Reshaping an antibody against a GYD domain protein

A phenylalanine on a strand of the target, a bacterial GYD domain-containing protein, offers the starting antibody both a ring to lean against and a backbone to hydrogen-bond with. The binder is an Fv, with heavy (HC) and light (LC) chains. Every structure and change in binding described here comes from computation, not from measurement.

Target: MAHYLVQASYTSGSWATQIKDPQNRIEQVGKMFAAKGIKFLCGFYSFGKYDICFIAEGPDNPTMASALIAAGAGGALSKMHTTVLMTPEEGLEAIKAAGSVEYRPPGS

Starting design: VH: QVQLLESGGKLVKPGGSLRLSCAASGFTFSSLFMIWIRQAPGKGLEWISYISLSGLTIIYADSLMGRFTISRDNAKNSLYLQMNSLRTEDTAVYYCARPSYDPSDDEDDHSPLKHWGQGTLVTVSS VL: DIVMTQSPLSLPVTPGEPASISCRSSQSLQLAFGLNYLEWYLQKPGQSPQLLIYLGSNRASGVPDRFSGSGSGTDFTLKISRVEAEDAGVYYCMQTVEFPWTFGGGTKVEIK

Structure prediction before any mutation:
């Protein structure tokens, strides 16, 4: 399973539309993602550098990327920053493997 | 029109093997994950396998005990289920299924399990 | 695995009367933003299952408005406001929170 931290901001036009017609717009995106086998594990309004953040889980990177591309193409977001995550178990596996890597910096 | 057509179901003796096919048409098969579900006669529904759009992720129900293999051929718009070491409890109607297609689909629905084939009957009996 | 429990197992109904079907999960199906990862299906006699309700409460295209889904977390209900003869069949709930996706045992709706 792939895990992504997604941080996004709405355009001013999107905010104006949301004020006039308050709906759970994130639920609508969640429905689209659910059809791709992707679910939102947690999510918040952040109102800072980004307006919203959530963690999504899905089956693989192509599936996750297709949903994010579709969301970006919808025109409601002014920016989106996506961070691919590793589970603590995956991170530990990488740390253990790093112990067997011999790195020689340039000029050494 | 969306069509899913399962085939290959027949009577097989215990311990035998069988390959099921699901022919897809009326949608972009390569853009969707696919599911196999089975239903024993007079019983409920059981999800048995998942394959992602690229085939990179495959998940099986533990009840299969490693005896089945899902695969897909996106060039042929076809989904497959290879069943080995068949048991009498594998007797069921087998359905292939797909999610709703969005955003380039006219459907308003957003379900990961929307369209089902008509099923193909596998009977495992001596 | 998430266990899905339906009740009743059998539901004889007079045409025109309401019907209610319960589905309980062994753990919450509600995740972020109030989304409930629960589906309802109807399998009419001799047919493949058909989607009725997705994400707990959203009616699928072509499904009559006499069908409604409600509930959240671990407790969900499918209601039919006025049962018709064509509504006969077995109703299933299903969760999509995690693999394996699991179905309830089914509720057979019979027209008296």
């Amino acid at each position: 399973m792939a895990h992504y931290l997604v941080q996004a901001s709405y355009t001013s036009g999107s905010w104006a539309t949301q004020i006039k017609d308050p709906q759970n717009r994130i639920e609508q995106v969640g429905k689209m993602f659910a059809a791709k086998g992707i679910k939102f594990l947690c999510g918040f309004y952040s109102f800072g550098k980004y307006d919203i953040c959530f963690i999504a889980e899905g089956p693989d990177n192509p599936t996750m990327a297709s949903a994010l591309i579709a969301a970006g193409a919808g025109g409601a977001l002014s920016k989106m920053h996506t961070t691919v995550l590793m589970t603590p178990e995956e991170g530990l596996e990488a740390i253990k493997a790093a112990g067997s890597v011999e790195y020689r910096p340039p000029g050494s | 029109q969306v069509q899913l057509l399962e085939s290959g179901g027949k009577l097989v003796k215990p311990g035998g093997s069988l390959r099921l096919s699901c022919a897809a048409s009326g949608f972009t098969f390569s853009s969707l994950f696919m599911i196999w579900i089975r239903q024993a006669p007079g019983k409920g529904l059981e999800w048995i396998s998942y394959i992602s759009l690229s085939g990179l992720t495959i998940i099986y129900a533990d009840s299969l005990m490693g005896r089945f293999t899902i695969s897909r051929d996106n060039a042929k718009n076809s989904l497959y289920l290879q069943m080995n070491s068949l048991r009498t409890e594998d007797t069921a109607v087998y359905y292939c299924a797909r999610p709703s297609y969005d955003p380039s689909d006219d459907e308003d629905d957003h379900s990961p399990l929307k369209h089902w084939g008509q099923g193909t009957l596998v009977t495992v009996s001596s | 695995d998430i266990v899905m429990t339906q009740s009743p197992l059998s539901l004889p109904v007079t045409p025109g009367e309401p019907a209610s079907i319960s589905c309980r999960s062994s753990q919450s199906l509600q995740l972020a933003f109030g989304l409930n990862y629960l589906e309802w299906y109807l399998q009419k006699p001799g047919q493949s299952p058909q989607l009725l309700i997705y994400l707990g409460s959203n009616r699928a295209s072509g499904v009559p408005d006499r069908f409604s889904g409600s509930g959240s977390g671990t407790d969900f209900t499918l209601k039919i406001s006025r049962v018709e003869a064509e509504d006969a069949g077995v109703y299933y709930c299903m969760q999509t929170v995690e693999f394996p996706w699991t179905f309830g045992g089914g509720t057979k709706v019979e027209i008296k």

Numbering runs sequentially along each chain, not by an antibody scheme, and residues without HC or LC belong to the target. That phenylalanine is F40. Each round makes substitutions in the template, the best design so far.

What does F to I at LC position 33 do? This CDR-L1 ring lies against I26, F40, G43 and F54, and its backbone hydrogen-bonds to N24. Predicted affinity holds about level, and the template stays. Isoleucine touches only F40 and C42, and neighboring hydrogen bonds to the F40 backbone disappear. The contacts do not explain this tolerance, though the side chain remains hydrophobic.

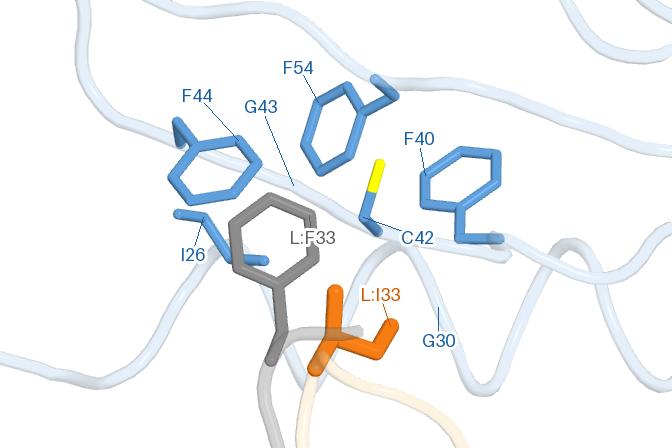
F to I at LC position 33 near I26, F40, C42 and F54, with the old side chain gray, the new one orange and target residues blue. Here and below, any dashes link polar atoms that lie close in one sampled model; only those that persist from model to model count as bonds in the text.

How about L to R at HC position 53 with Y to N at LC position 54? The CDR-H2 leucine rests on T63, while the framework tyrosine grazes K31. The pair is predicted to impair binding and is dropped. The variant cannot be placed reliably, so either the added charge or the lost ring could be responsible.

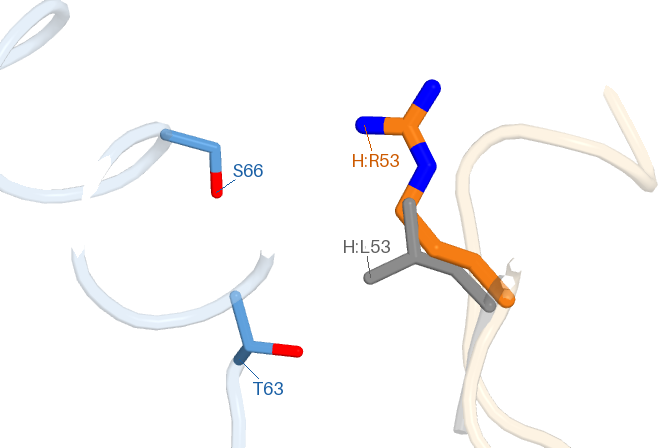
L to R at HC position 53, overlaid on the earlier pose, near T63 and S66.

Next, what of S to Q at HC position 54? This CDR-H2 serine only brushes D60. Predicted affinity falls, and serine stays. No dependable pose emerges, but glutamine may be too long for this spot.

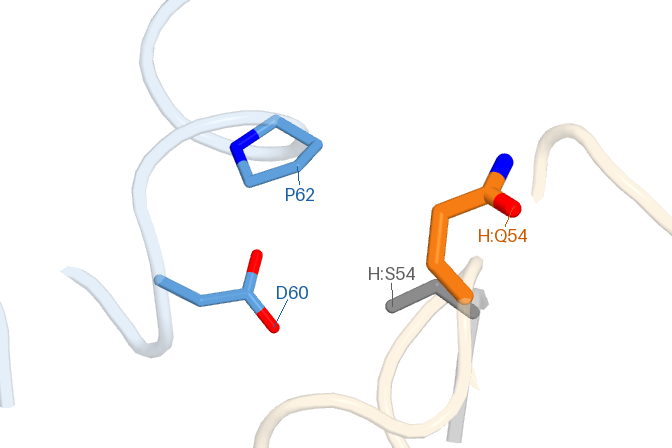
S to Q at HC position 54, near D60 and P62.

What follows from L to F at LC position 31 with Y to E at LC position 37? Both CDR-L1 residues contact K39, and the tyrosine hydrogen-bonds to the F40 backbone. The combination is computed to be unfavorable and is set aside. Its placement is uncertain. Glutamate might pair with a lysine, but would probably not replace the tyrosine's hydrogen bond; the bulkier phenylalanine could also be at fault.

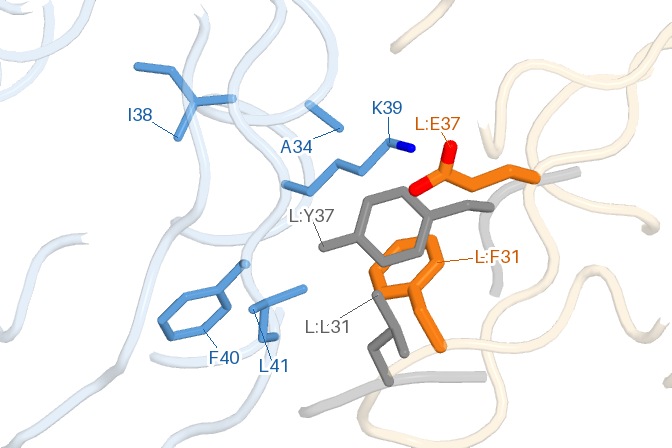
L to F at LC position 31 and Y to E at LC position 37, near K39, F40 and L41.

And L to D at LC position 31, alone? The leucine lies along K39. Predicted affinity falls steeply, so leucine remains. There is no trustworthy pose to inspect, but the position plausibly uses the lysine's hydrocarbon stem, a poor partner for a short, charged side chain.

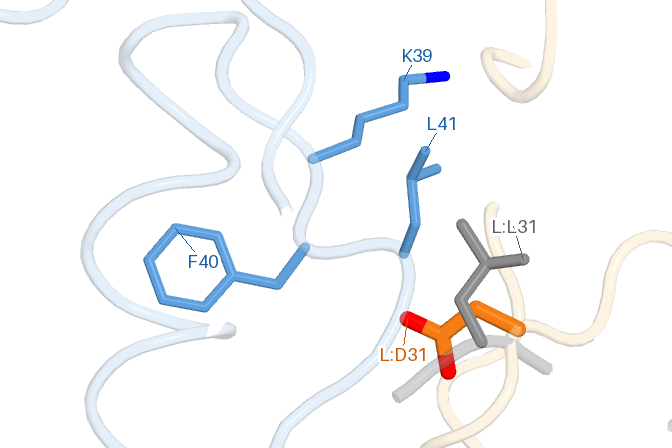
L to D at LC position 31, near K39, F40 and L41.

What happens with A to G at LC position 32 and N to Y at LC position 58? The alanine touches F40 and C42 and shares a backbone hydrogen bond with F40; the CDR-L2 asparagine hydrogen-bonds to K31. Together they are predicted to impair binding, and the template is unchanged. The pose is unresolved. Glycine removes a methyl group and may loosen the loop, but the two effects cannot be separated.

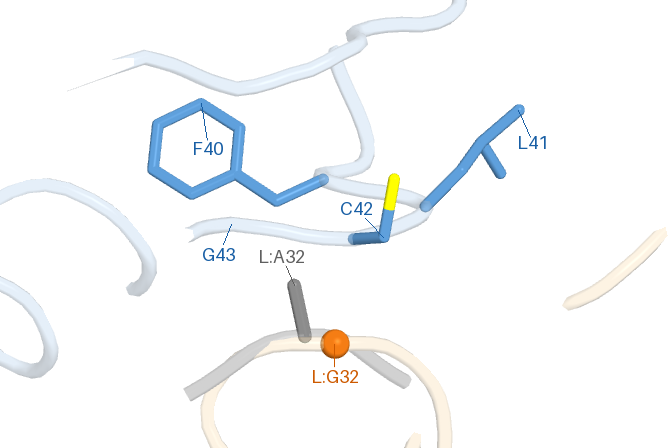
A to G at LC position 32, near F40, L41, C42 and G43.

What comes of L to G at HC position 113? This CDR-H3 leucine has no lasting contact with the target. Predicted affinity rises sharply, and the variant becomes the template. Glycine makes no lasting contact either, but the interface shifts. HC L32 and HC F33 meet A35, and the HC S31 backbone hydrogen-bonds to K36, while contacts from HC Y50 to P59, HC H110 to K31 and LC L35 to G30 lapse. Less bulk or a freer backbone probably lets CDR-H3 rearrange, seating CDR-H1 against the target's helix.

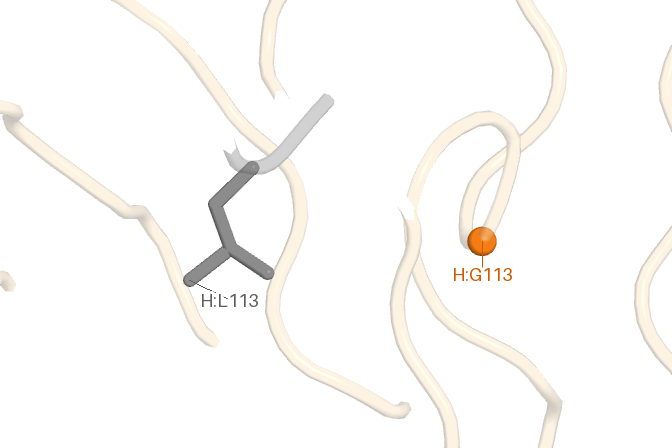
L to G at HC position 113, with the two binders overlaid and no target residue close enough to draw.

How does this template take H to Y at HC position 110 with N to Y at LC position 58? The CDR-H3 histidine now has no steady partner, and the asparagine touches and hydrogen-bonds to K31. The pair is predicted to improve binding, and both are carried forward. HC Y110 finds no steady partner either, while LC Y58 lies against E27 and K31 and hydrogen-bonds to E27. A ring can cover the stems of these helix residues while its hydroxyl reaches the carboxylate. That is a plausible source of the gain, though neither substitution is tested alone. It also casts suspicion on the glycine previously paired with LC Y58, albeit in a different template.

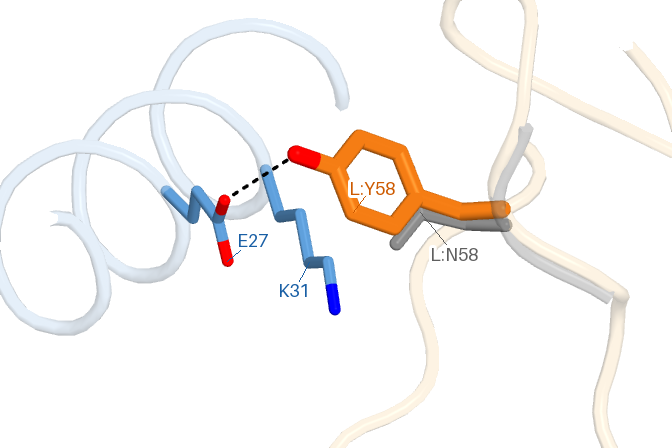
N to Y at LC position 58, near E27 and K31.

What about F to L at LC position 99? This CDR-L3 ring sits against M1. The substitution is computed to be unfavorable and is not kept. Leucine fails to hold the contact, suggesting that the methionine needs the reach and broad face of the ring.

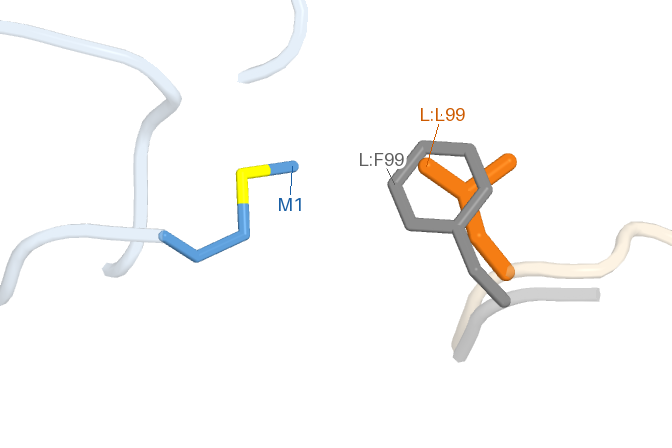
F to L at LC position 99, near M1.

What does D to N at HC position 108 do? This CDR-H3 aspartate has no regular target contact. Predicted binding is essentially unchanged, so the template stands. Asparagine also stays unengaged, and the charge seems to matter little here.

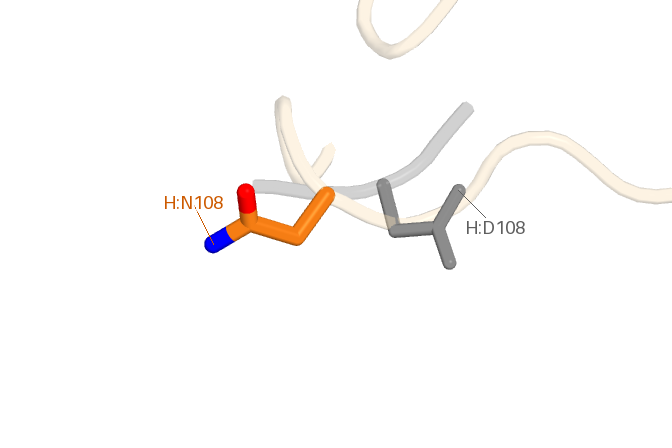
D to N at HC position 108, with no target residue close enough to draw.

How does L to V at LC position 31 fare? The leucine now spans K39 and L41. Predicted affinity falls, and leucine is retained. Valine keeps L41 but loses K39. Elsewhere, LC F33 leaves I52 and HC Y101 leaves M32 and A35, while LC L35 meets G30 and the LC T96 backbone hydrogen-bonds to K39. Valine is probably too short to bridge both strand residues.

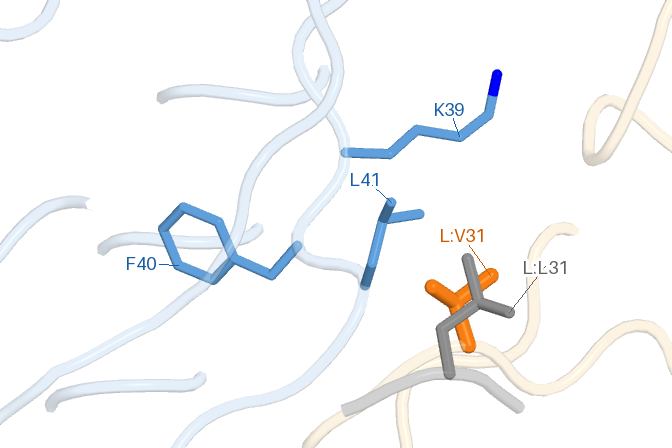
L to V at LC position 31, near K39, F40 and L41.

What of S to T at HC position 31 with L to D at LC position 31? The serine's backbone hydrogen-bonds to K36, and the leucine contacts K39 and L41. A large loss of affinity is predicted, and both are discarded. Threonine preserves the backbone bond, whereas aspartate gives up K39 and L41 and touches F40 instead. Since aspartate alone was also very unfavorable in the earlier prediction, it is the likely cause.

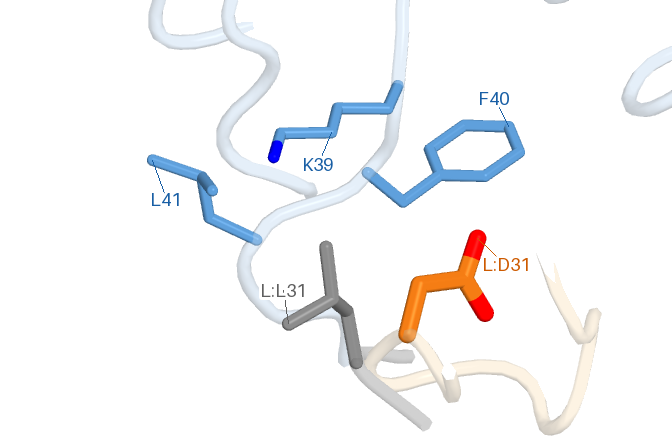
L to D at LC position 31, beside K39, F40 and L41.

What results from E to D at HC position 107 with D to N at HC position 108? Neither CDR-H3 residue touches the target consistently. The pair is computed to be about neutral and is not adopted. The replacements are equally unengaged, although HC Y101 loses A35. This acidic stretch appears to contribute little directly.

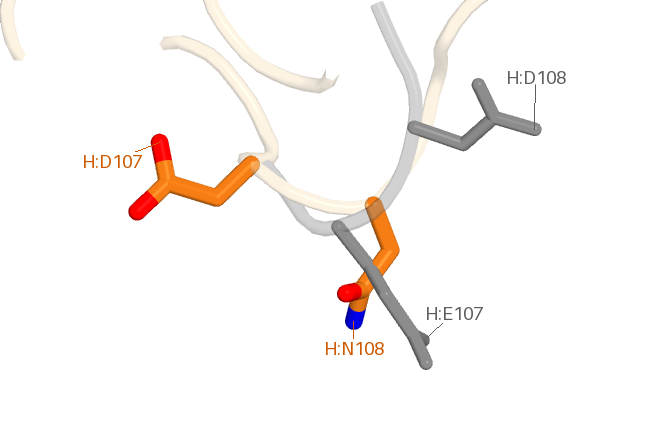
E to D at HC position 107 and D to N at HC position 108, with no target residue close enough to draw.

And S to N at HC position 54 with L to R at LC position 55? The serine now hydrogen-bonds to D60, and the CDR-L2 leucine rests against K31. Predicted affinity hardly moves, leaving the template in place. Asparagine keeps the D60 bond, while arginine shifts to G30 and hydrogen-bonds to its backbone. LC F33 gains F44 and Y45, but HC S52 and HC T57 lose their bonds to D60, and HC L56 leaves P62. Gains and losses may cancel.

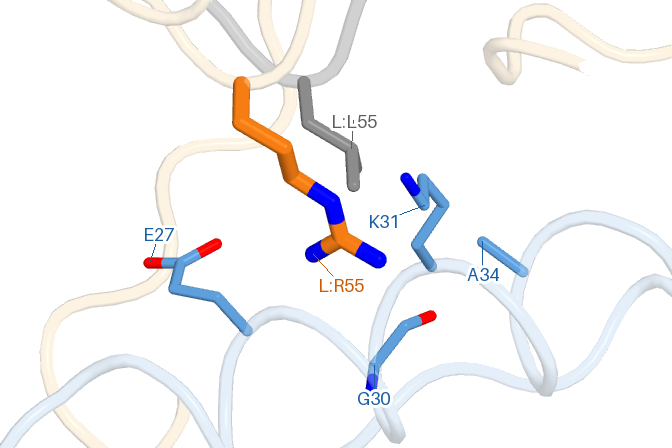
L to R at LC position 55, near E27, G30, K31 and A34.

What is the effect of A to S at LC position 32? The alanine nestles against F40 and C42. Serine is predicted to impair binding and is not kept. It retains only C42. The LC T96 backbone gains a bond to K39, but LC L31, LC F33 and LC L35 lose L41, I52 and F40, respectively. A hydroxyl in this nonpolar spot probably unsettles CDR-L1.

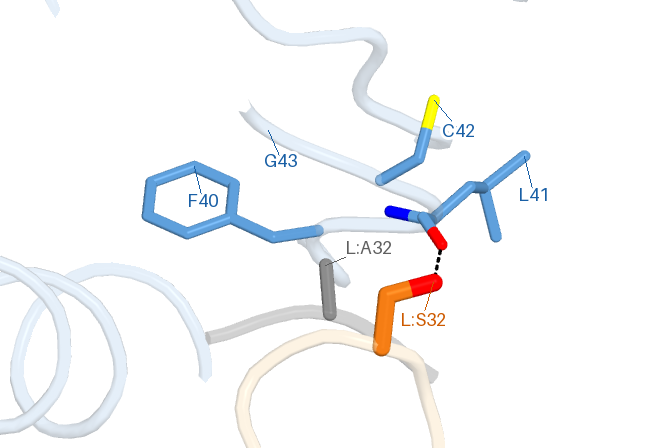
A to S at LC position 32, near F40, L41, C42 and G43.

What does Y to D at HC position 101 do? This CDR-H3 ring covers K31, M32 and A35. Predicted affinity stays about the same, and the template keeps its tyrosine. Aspartate only skims A35. The contacts do not account for this result, but it suggests the ring is dispensable.

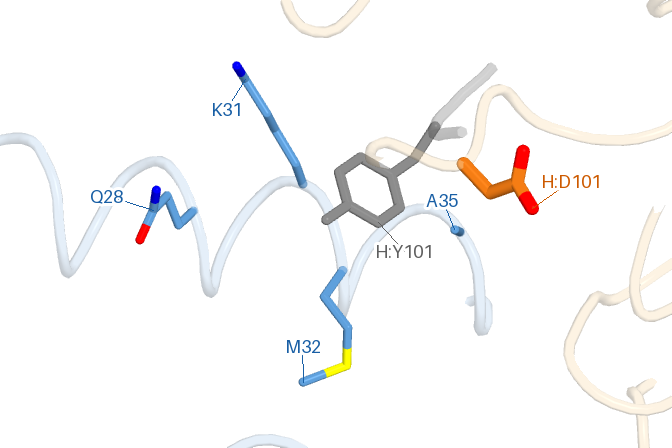
Y to D at HC position 101, near Q28, K31, M32 and A35.

The best design overall carries L to G at HC position 113, H to Y at HC position 110 and N to Y at LC position 58. Its predicted binding is far better than the start's, and the modelled interface has moderate confidence.

Final design: VH: QVQLLESGGKLVKPGGSLRLSCAASGFTFSSLFMIWIRQAPGKGLEWISYISLSGLTIIYADSLMGRFTISRDNAKNSLYLQMNSLRTEDTAVYYCARPSYDPSDDEDDYSPGKHWGQGTLVTVSS VL: DIVMTQSPLSLPVTPGEPASISCRSSQSLQLAFGLNYLEWYLQKPGQSPQLLIYLGSYRASGVPDRFSGSGSGTDFTLKISRVEAEDAGVYYCMQTVEFPWTFGGGTKVEIK

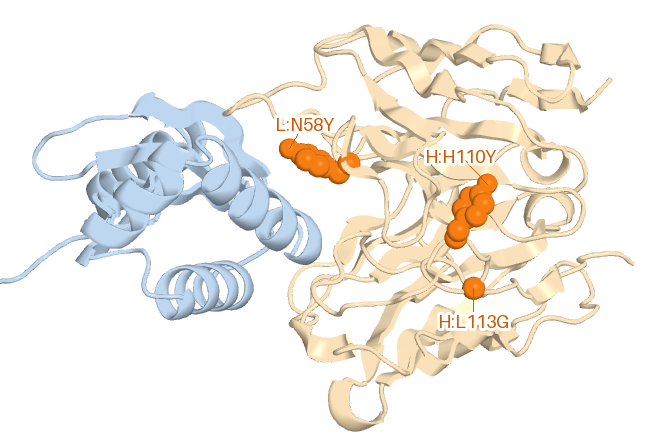
The whole complex, with the target pale blue, the binder pale orange and side chains that differ from the start as orange spheres.

Against this target, the predictions favor nonpolar side chains along the K39 to C42 strand: leucine at LC position 31, alanine at LC position 32 and a hydrophobic residue at LC position 33, with LC Y37 bonding to the F40 backbone. They favor phenylalanine at LC position 99 for M1, and glycine at HC position 113, apparently bringing CDR-H1 onto A35 and K36. Tyrosine at LC position 58 suits E27 and K31, at least alongside HC Y110, and small polar residues at HC positions 52, 54 and 57 hydrogen-bond to D60. They argue most strongly against aspartate at LC position 31, and also against valine there, serine at LC position 32, leucine at LC position 99 and glutamine at HC position 54.